Client: A glutamate sits on a helix of my target, the N-terminal MTTase domain of RimO, the ribosomal protein uS12 methylthiotransferase from Thermodesulfovibrio yellowstonii. How does my 79-residue minibinder meet it?

The target: KNFTVITLGCPKNTVDSRHLIDALTKEGFYYVEEFKKADFVFINTCCFINDAKEESIDEILTAAKFKIDRKLIVFGCLSKRYGKELEKEIPEIDAVFGVDEKDKIIDYIKQFSK

The starting binder: SPTIPERKAEAENMIAWLKKALREHGDPGDPYGISLYHRLIQAFKDLLRVLDEGDEEKMSKANHRGKYGKTLVVILLNQ

A model of the two together, with the target as the first chain:
């Protein structure tokens, strides 16, 4: 199963995304850069400043618009603060995870490895 | 597909919704929230002007920005 990670915001999120990529690769999932080739699309969201919050929501909505035969997973600090509103307003989101929930993300994705 | 009159009516409805939300829920202590309301209201006003002009390229660009406006308010301002 192929996956991609769209990283928004700051250097911390870049490090967090790399850690997720490494962990999923270790579990046998394959990182791809192209959205079209991914079975799972992860969006690592940012809420440090208001522009980042708007950018994160715009990216989620763009991914939702082109969601065909793939899962959309949103994580990071925007998800921690606005997770319920995100799920309610953007039903295309398959799962929302907070900060530091990498292990839960891995457990969630592993149910689709068969 | 929506006609120009249908798109104008929807834009007008969104402006009314945003103005009502700003009036009822706008927090003077949250200048970002106030700014978001005003920026979105202006975006729909710009869409109305573009629809009157009939330029397909401009209408496509303006429609993208307006499409997400209510979602931003509902999520970020809990409206």
């Amino acid at each position: 199963k192929n996956f991609t990670v769209i990283t928004l915001g700051c250097p911390k999120n870049t490090v967090d995304s790399r850690h997720l990529i490494d962990a999923l690769t270790k579990e046998g999932f394959y990182y791809v850069e192209e959205f079209k080739k991914a079975d799972f699309v992860f969006i690592n969201t940012c809420c440090f400043i208001n522009d980042a919050k708007e950018e994160s929501i715009d990216e989620i909505l763009t991914a939702a618009k082109f969601k065909i035969d793939r899962k959309l997973i949103v994580f990071g600090c925007l998800s921690k603060r606005y997770g319920k509103e995100l799920e309610k307003e953007i039903p295309e989101i398959d799962a929302v995870f907070g900060v530091d929930e990498k292990d839960k993300i891995i457990d969630y994705i592993k149910q689709f490895s068969k | 597909s929506p006609t120009i009159p249908e798109r104008k009516a929807e834009a007008e409805n969104m402006i009314a919704w945003l103005k009502k939300a700003l009036r009822e829920h706008g927090d003077p202590g949250d200048p970002y929230g106030i700014s978001l309301y005003h920026r979105l209201i202006q975006a729909f006003k710009d869409l109305l002007r573009v629809l009157d002009e009939g330029d397909e390229e401009k209408m496509s660009k303006a429609n993208h920005r307006g499409k997400y406006g209510k979602t931003l308010v509902v999520i970020l301002l809990n409206q």

Consultant: That is target Glu54, which forms a hydrogen bond with Tyr32 and a salt bridge with Arg39, both on binder helix 2. Binder helix 3 covers a neighbouring hydrophobic patch that includes target Ile57, Leu61 and Tyr82. All structures and binding outcomes here are computed predictions, not measurements. Each design is compared with the template, the best one so far.

Client: What would you expect serine in place of binder Arg39 to do to binding strength?

Consultant: Probably weaken it. Serine is short and uncharged, so it cannot reproduce the salt bridge to target Glu54. That loss is a plausible cause, though the design has no reliable predicted pose.

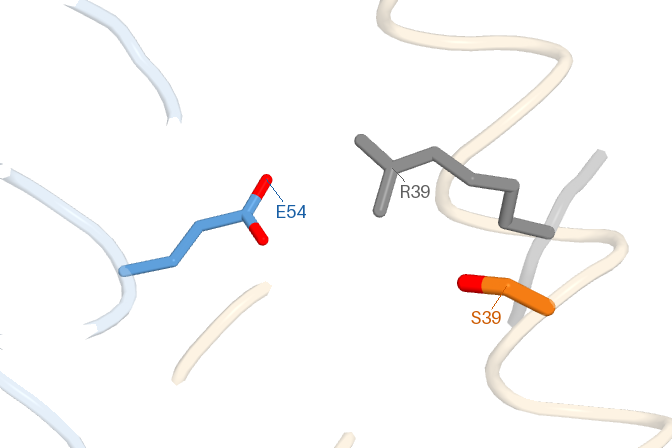
Serine (new, orange) in place of binder Arg39 (old, gray), with target Glu54 in blue. Here and below, any dashes link polar atoms that lie close in one sampled model; only those that persist from model to model count as bonds in the text.

Client: Does alanine in place of binder Arg39 make the association less stable?

Consultant: Yes, it is predicted to be less stable, with an uncertain binding mode. Alanine cannot pair with target Glu54 either. Since polar and nonpolar small residues both fall short, arginine's charge and reach seem to matter.

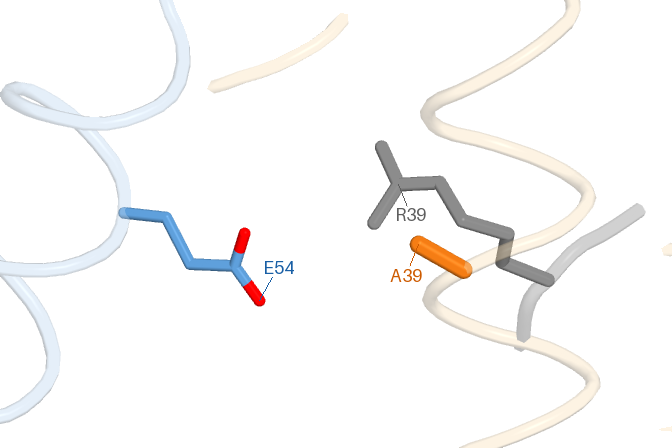
Alanine in place of binder Arg39, with target Glu54.

Client: Is the design with glutamine in place of binder Ile75 predicted to be the better binder?

Consultant: No, predicted worse. From helix 3, the isoleucine nestles among target Ile57, Tyr82, Glu85, Leu86, Glu89 and Ile90. The design cannot be placed with confidence, but burying a polar amide in that largely greasy pocket is probably costly.

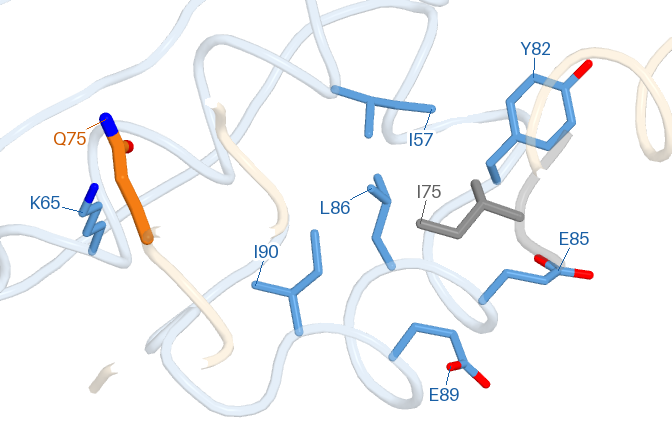
Glutamine in place of binder Ile75, overlaid on the template's pose, with target Ile57, Tyr82, Leu86 and Ile90.

Client: Rate histidine in place of binder Leu76 for its effect on binding.

Consultant: Harmful, most likely. This helix 3 leucine rests against target Lys53, Ile57 and Tyr82. No dependable arrangement emerges with histidine, whose flat, more polar ring may be a poor substitute for aliphatic packing.

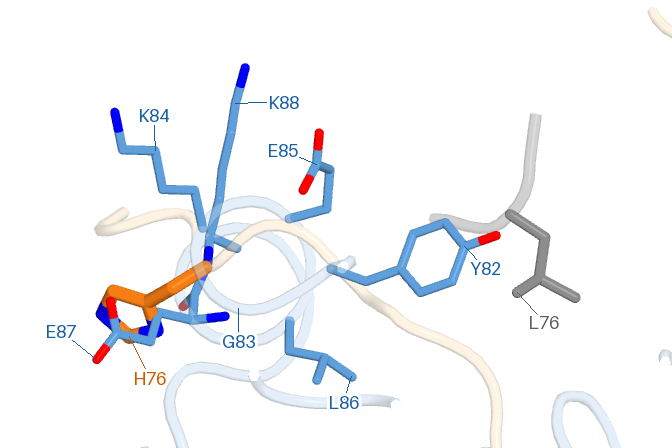
Histidine in place of binder Leu76, overlaid on the template's pose, with target Tyr82 through Lys88.

Client: What should arginine in place of binder Lys67 do to binding, if anything?

Consultant: Probably strengthen it. The lysine, on helix 3, has no lasting partner. Arginine lies against target Leu61, donates a hydrogen bond to the backbone of target Glu89 and forms a salt bridge with target Glu92. The charge is unchanged, so the gain presumably comes from the longer side chain and its multiple hydrogen bond donors. Binder His64 also gains a hydrogen bond to target Asp58, and binder Tyr68 gains packing against target Glu54. This becomes the template.

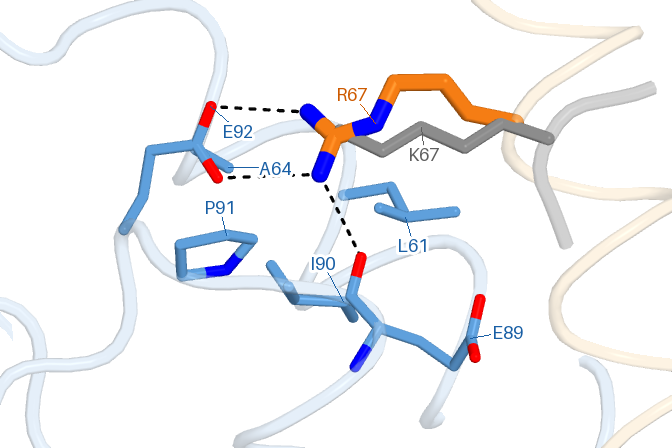
Arginine in place of binder Lys67, with the old binder overlaid on the new pose beside target Leu61, Glu89 and Glu92.

Client: Do tyrosine in place of binder Arg67 and glutamine in place of binder Leu76 destabilize the association?

Consultant: Yes, it is predicted to be far less stable, and no trustworthy pose emerges. Tyrosine cannot keep arginine's salt bridge to target Glu92, while glutamine puts a polar group where leucine meets target Lys53 and Tyr82. Either mutation could contribute.

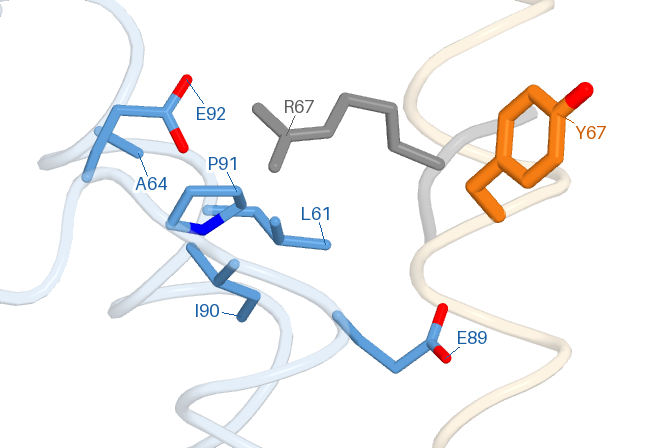
Tyrosine in place of binder Arg67, overlaid on the template's pose, with target Leu61, Glu89 and Glu92.

Client: With arginine in place of binder Tyr68 and valine in place of binder Leu72, is binding predicted to be better?

Consultant: No, predicted far worse. In the template, the tyrosine hydrogen-bonds to target Glu54 and spreads over target Ile57, Asp58 and Leu61. The leucine, one turn along helix 3, touches target Glu54 and Ile57. Valine is shorter and less suited to helices, but with both changed and the pose uncertain, neither can be singled out.

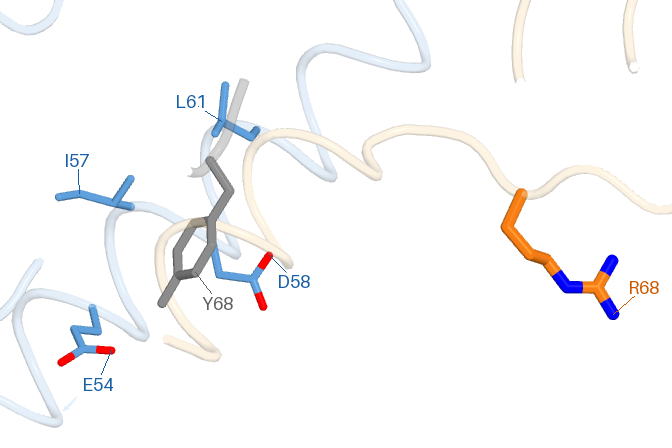
Arginine in place of binder Tyr68, overlaid on the template's pose, with target Glu54, Ile57, Asp58 and Leu61.

Client: Rate alanine in place of binder Leu76 together with arginine in place of binder Gln79.

Consultant: Harmful to binding, most likely. Alanine gives up leucine's packing against target Lys53 and Tyr82, and neither residue at the binder's tail holds a steady contact. Binder Tyr68 loses target Leu61, and target Glu85 trades binder Ile75 for binder Val74. A new salt bridge from binder Lys70 to target Glu89 apparently does not compensate.

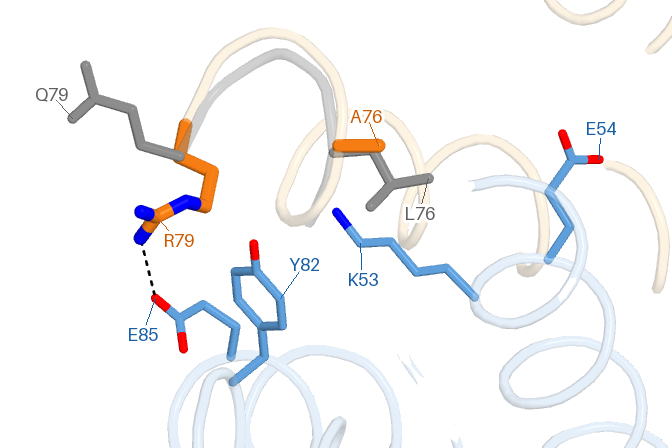
Alanine and arginine in place of binder Leu76 and Gln79, with target Lys53, Glu54, Tyr82 and Glu85.

Client: What would you expect from tyrosine in place of binder Leu36 plus tryptophan in place of binder Ile75?

Consultant: Probably much weaker binding. The leucine, on helix 2, only grazes target Glu54, while the isoleucine fits among target Ile57, Tyr82, Glu85 and Leu86. The larger rings may crowd the interface, though there is no reliable pose to show which is responsible.

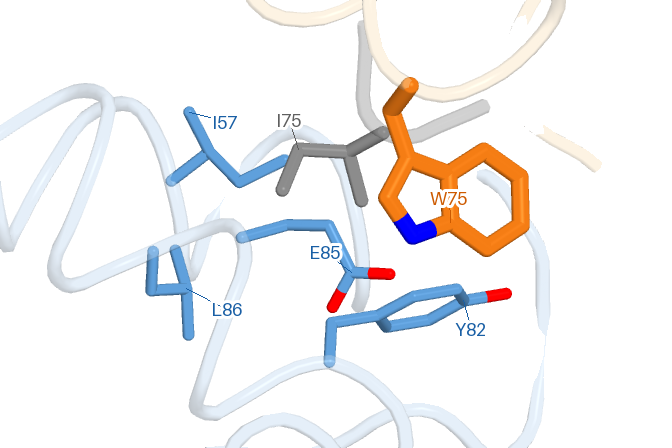
Tryptophan in place of binder Ile75, overlaid on the template's pose, with target Ile57, Tyr82, Glu85 and Leu86.

Client: Does tyrosine in place of binder Leu72 make the complex less stable?

Consultant: Yes, much less stable in the prediction, and the binder's placement becomes doubtful. Leucine sits against target Glu54 and Ile57 at the centre of the interface, where I suspect a rigid phenol ring lacks room.

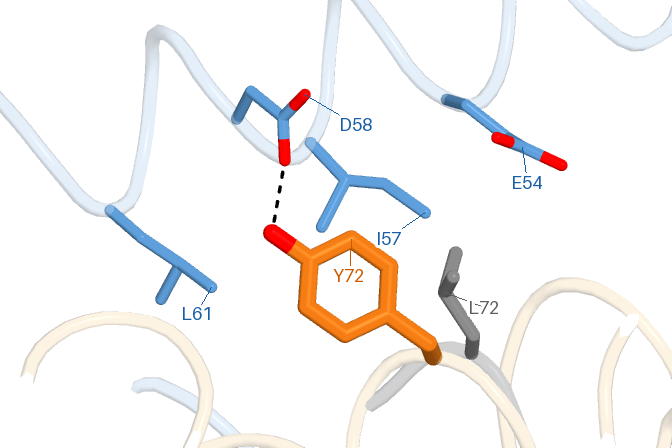
Tyrosine in place of binder Leu72, with target Glu54, Ile57, Asp58 and Leu61.

Client: Is the design with alanine in place of binder Val50 and lysine in place of binder Tyr68 predicted to bind better?

Consultant: Yes, predicted better. Lysine keeps tyrosine's packing against target Glu54, Ile57 and Asp58, leaves target Leu61, and replaces the hydrogen bond with salt bridges to both acids. Binder Ser60 gains a hydrogen bond to target Lys65, and binder Lys70 pairs with target Glu89, although binder Ile75 loses target Ile57, Glu85 and Leu86. Binder position 50, on helix 2, has no steady contact either way. Charge matching is a plausible explanation, but neither mutation is tested alone. Both enter the template.

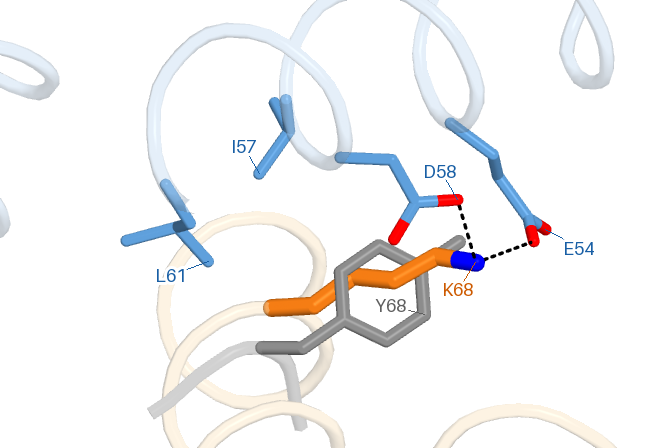
Lysine in place of binder Tyr68, with target Glu54, Ile57, Asp58 and Leu61.

Client: Rate glycine in place of binder Leu18.

Consultant: Highly beneficial to binding, most likely. Neither residue makes steady contact with the target from this helix 1 position, so the contacts do not explain the gain. Glycine usually destabilizes helices, which makes this a poor basis for a general rule. The mutation joins the template.

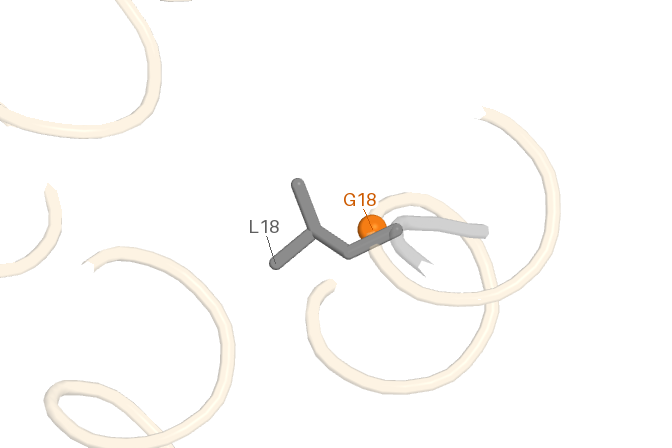
Glycine in place of binder Leu18, with no target residue near enough to draw.

Client: How would you expect phenylalanine in place of binder His64 to affect binding?

Consultant: Probably weaken it. The helix 3 histidine touches target Asp58 and Leu61 and hydrogen-bonds to the aspartate. Phenylalanine keeps only the leucine contact, and the bond from binder Ser60 to target Lys65 also disappears. A ring alone seems insufficient beside this acid.

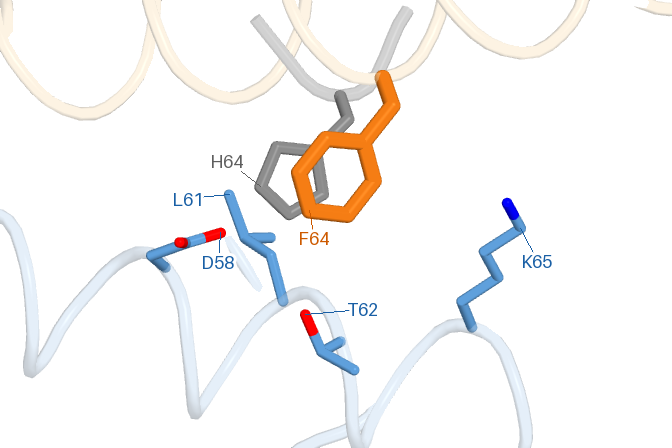
Phenylalanine in place of binder His64, with target Asp58, Leu61, Thr62 and Lys65.

Client: Do asparagine in place of binder Met14 and leucine in place of binder Thr71 make the association less stable?

Consultant: No, predicted stability is about the same. Binder position 14, on helix 1, has no steady target partner in either design. On helix 3, leucine keeps threonine's contacts with target Ile57 and Glu89 and adds target Glu85. Binder Asn78 switches from packing to hydrogen bonding with that Glu85, while binder Lys70 and Val74 lose packing against target Glu89. These shifts may cancel, and the template stays.

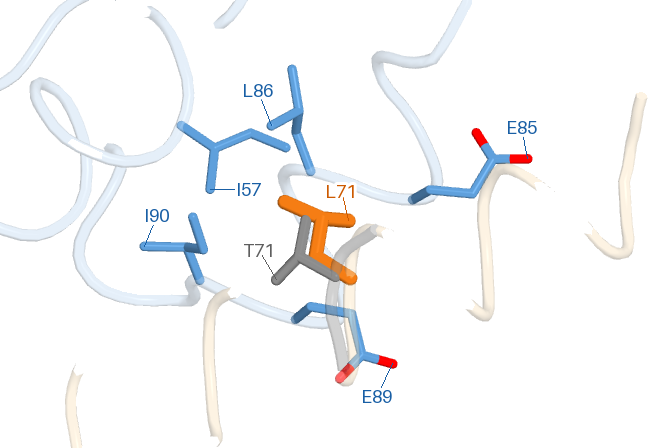
Leucine in place of binder Thr71, with target Ile57, Glu85 and Glu89.

Client: Is isoleucine in place of binder Thr71 predicted to give a better binder?

Consultant: No, predicted comparable. Isoleucine retains target Ile57 and Glu89 and reaches target Leu61 and Ile90. However, binder Val74 loses target Glu89 and binder Asn78 loses target Glu85, perhaps offsetting the added packing. The template keeps threonine.

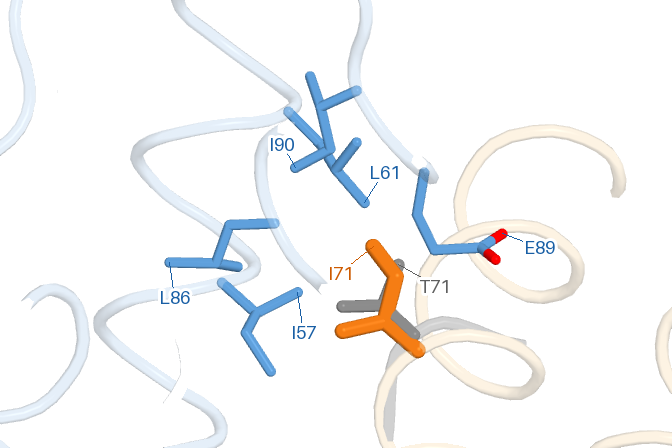
Isoleucine in place of binder Thr71, with target Ile57, Leu61, Glu89 and Ile90.

Client: Rate phenylalanine in place of binder Val74 combined with tyrosine in place of binder Asn78.

Consultant: Harmful to binding, most likely. Near the end of helix 3, valine touches target Glu85 and Glu89, whereas phenylalanine touches target Lys88 and Glu89. Tyrosine keeps asparagine's contact with target Glu85 and adds target Tyr82. Those contacts do not clearly explain the decline.

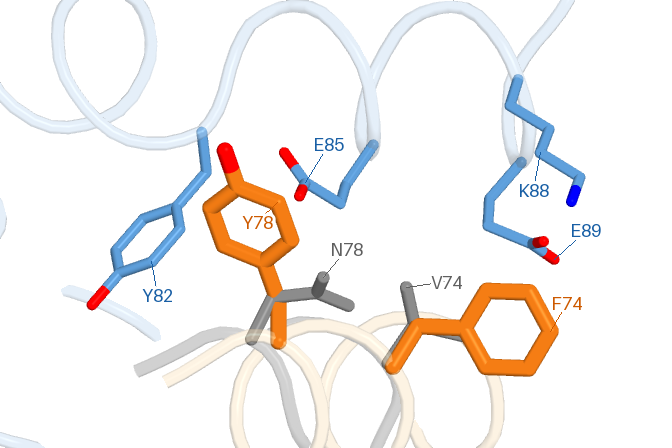
Phenylalanine and tyrosine in place of binder Val74 and Asn78, with target Tyr82, Glu85, Lys88 and Glu89.

Client: Which design ranks highest overall?

Consultant: The binder with glycine in place of Leu18, alanine in place of Val50, arginine in place of Lys67 and lysine in place of Tyr68. It is predicted to bind far better than the start, through a confidently modelled interface.

Its sequence: SPTIPERKAEAENMIAWGKKALREHGDPGDPYGISLYHRLIQAFKDLLRALDEGDEEKMSKANHRGRKGKTLVVILLNQ

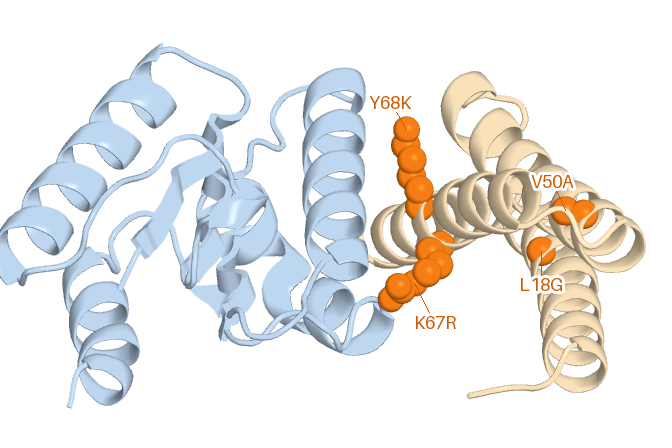
The whole final complex, with the target pale blue, the binder pale orange and side chains that differ from the start as orange spheres.

Client: What does this target want from a binder?

Consultant: The predictions favor positive charges and hydrogen bond donors facing its acids. Binder Tyr32 and Arg39 meet target Glu54, binder Lys68 bridges target Glu54 and Asp58, binder His64 bonds to target Asp58, and binder Arg67 reaches target Glu92 and the Glu89 backbone. Shape counts alongside charge, since arginine outranks lysine at binder position 67.

Toward target Ile57 and Tyr82, they favor medium aliphatic side chains, as in binder Leu72 and Ile75. Binder Leu76 also seems worth keeping: it is not among the final contacts, but every design replacing it ranks lower. Binder position 71 tolerates threonine, leucine or isoleucine, and binder Gly18 is favored for unexplained reasons.

On the binder, the predictions argue against small residues at 39, phenylalanine at 64, tyrosine at 72, glutamine at 75 and histidine at 76. Designs adding aromatic rings at 36, 67, 74, 75 or 78 also rank lower, though that evidence comes only from paired mutations.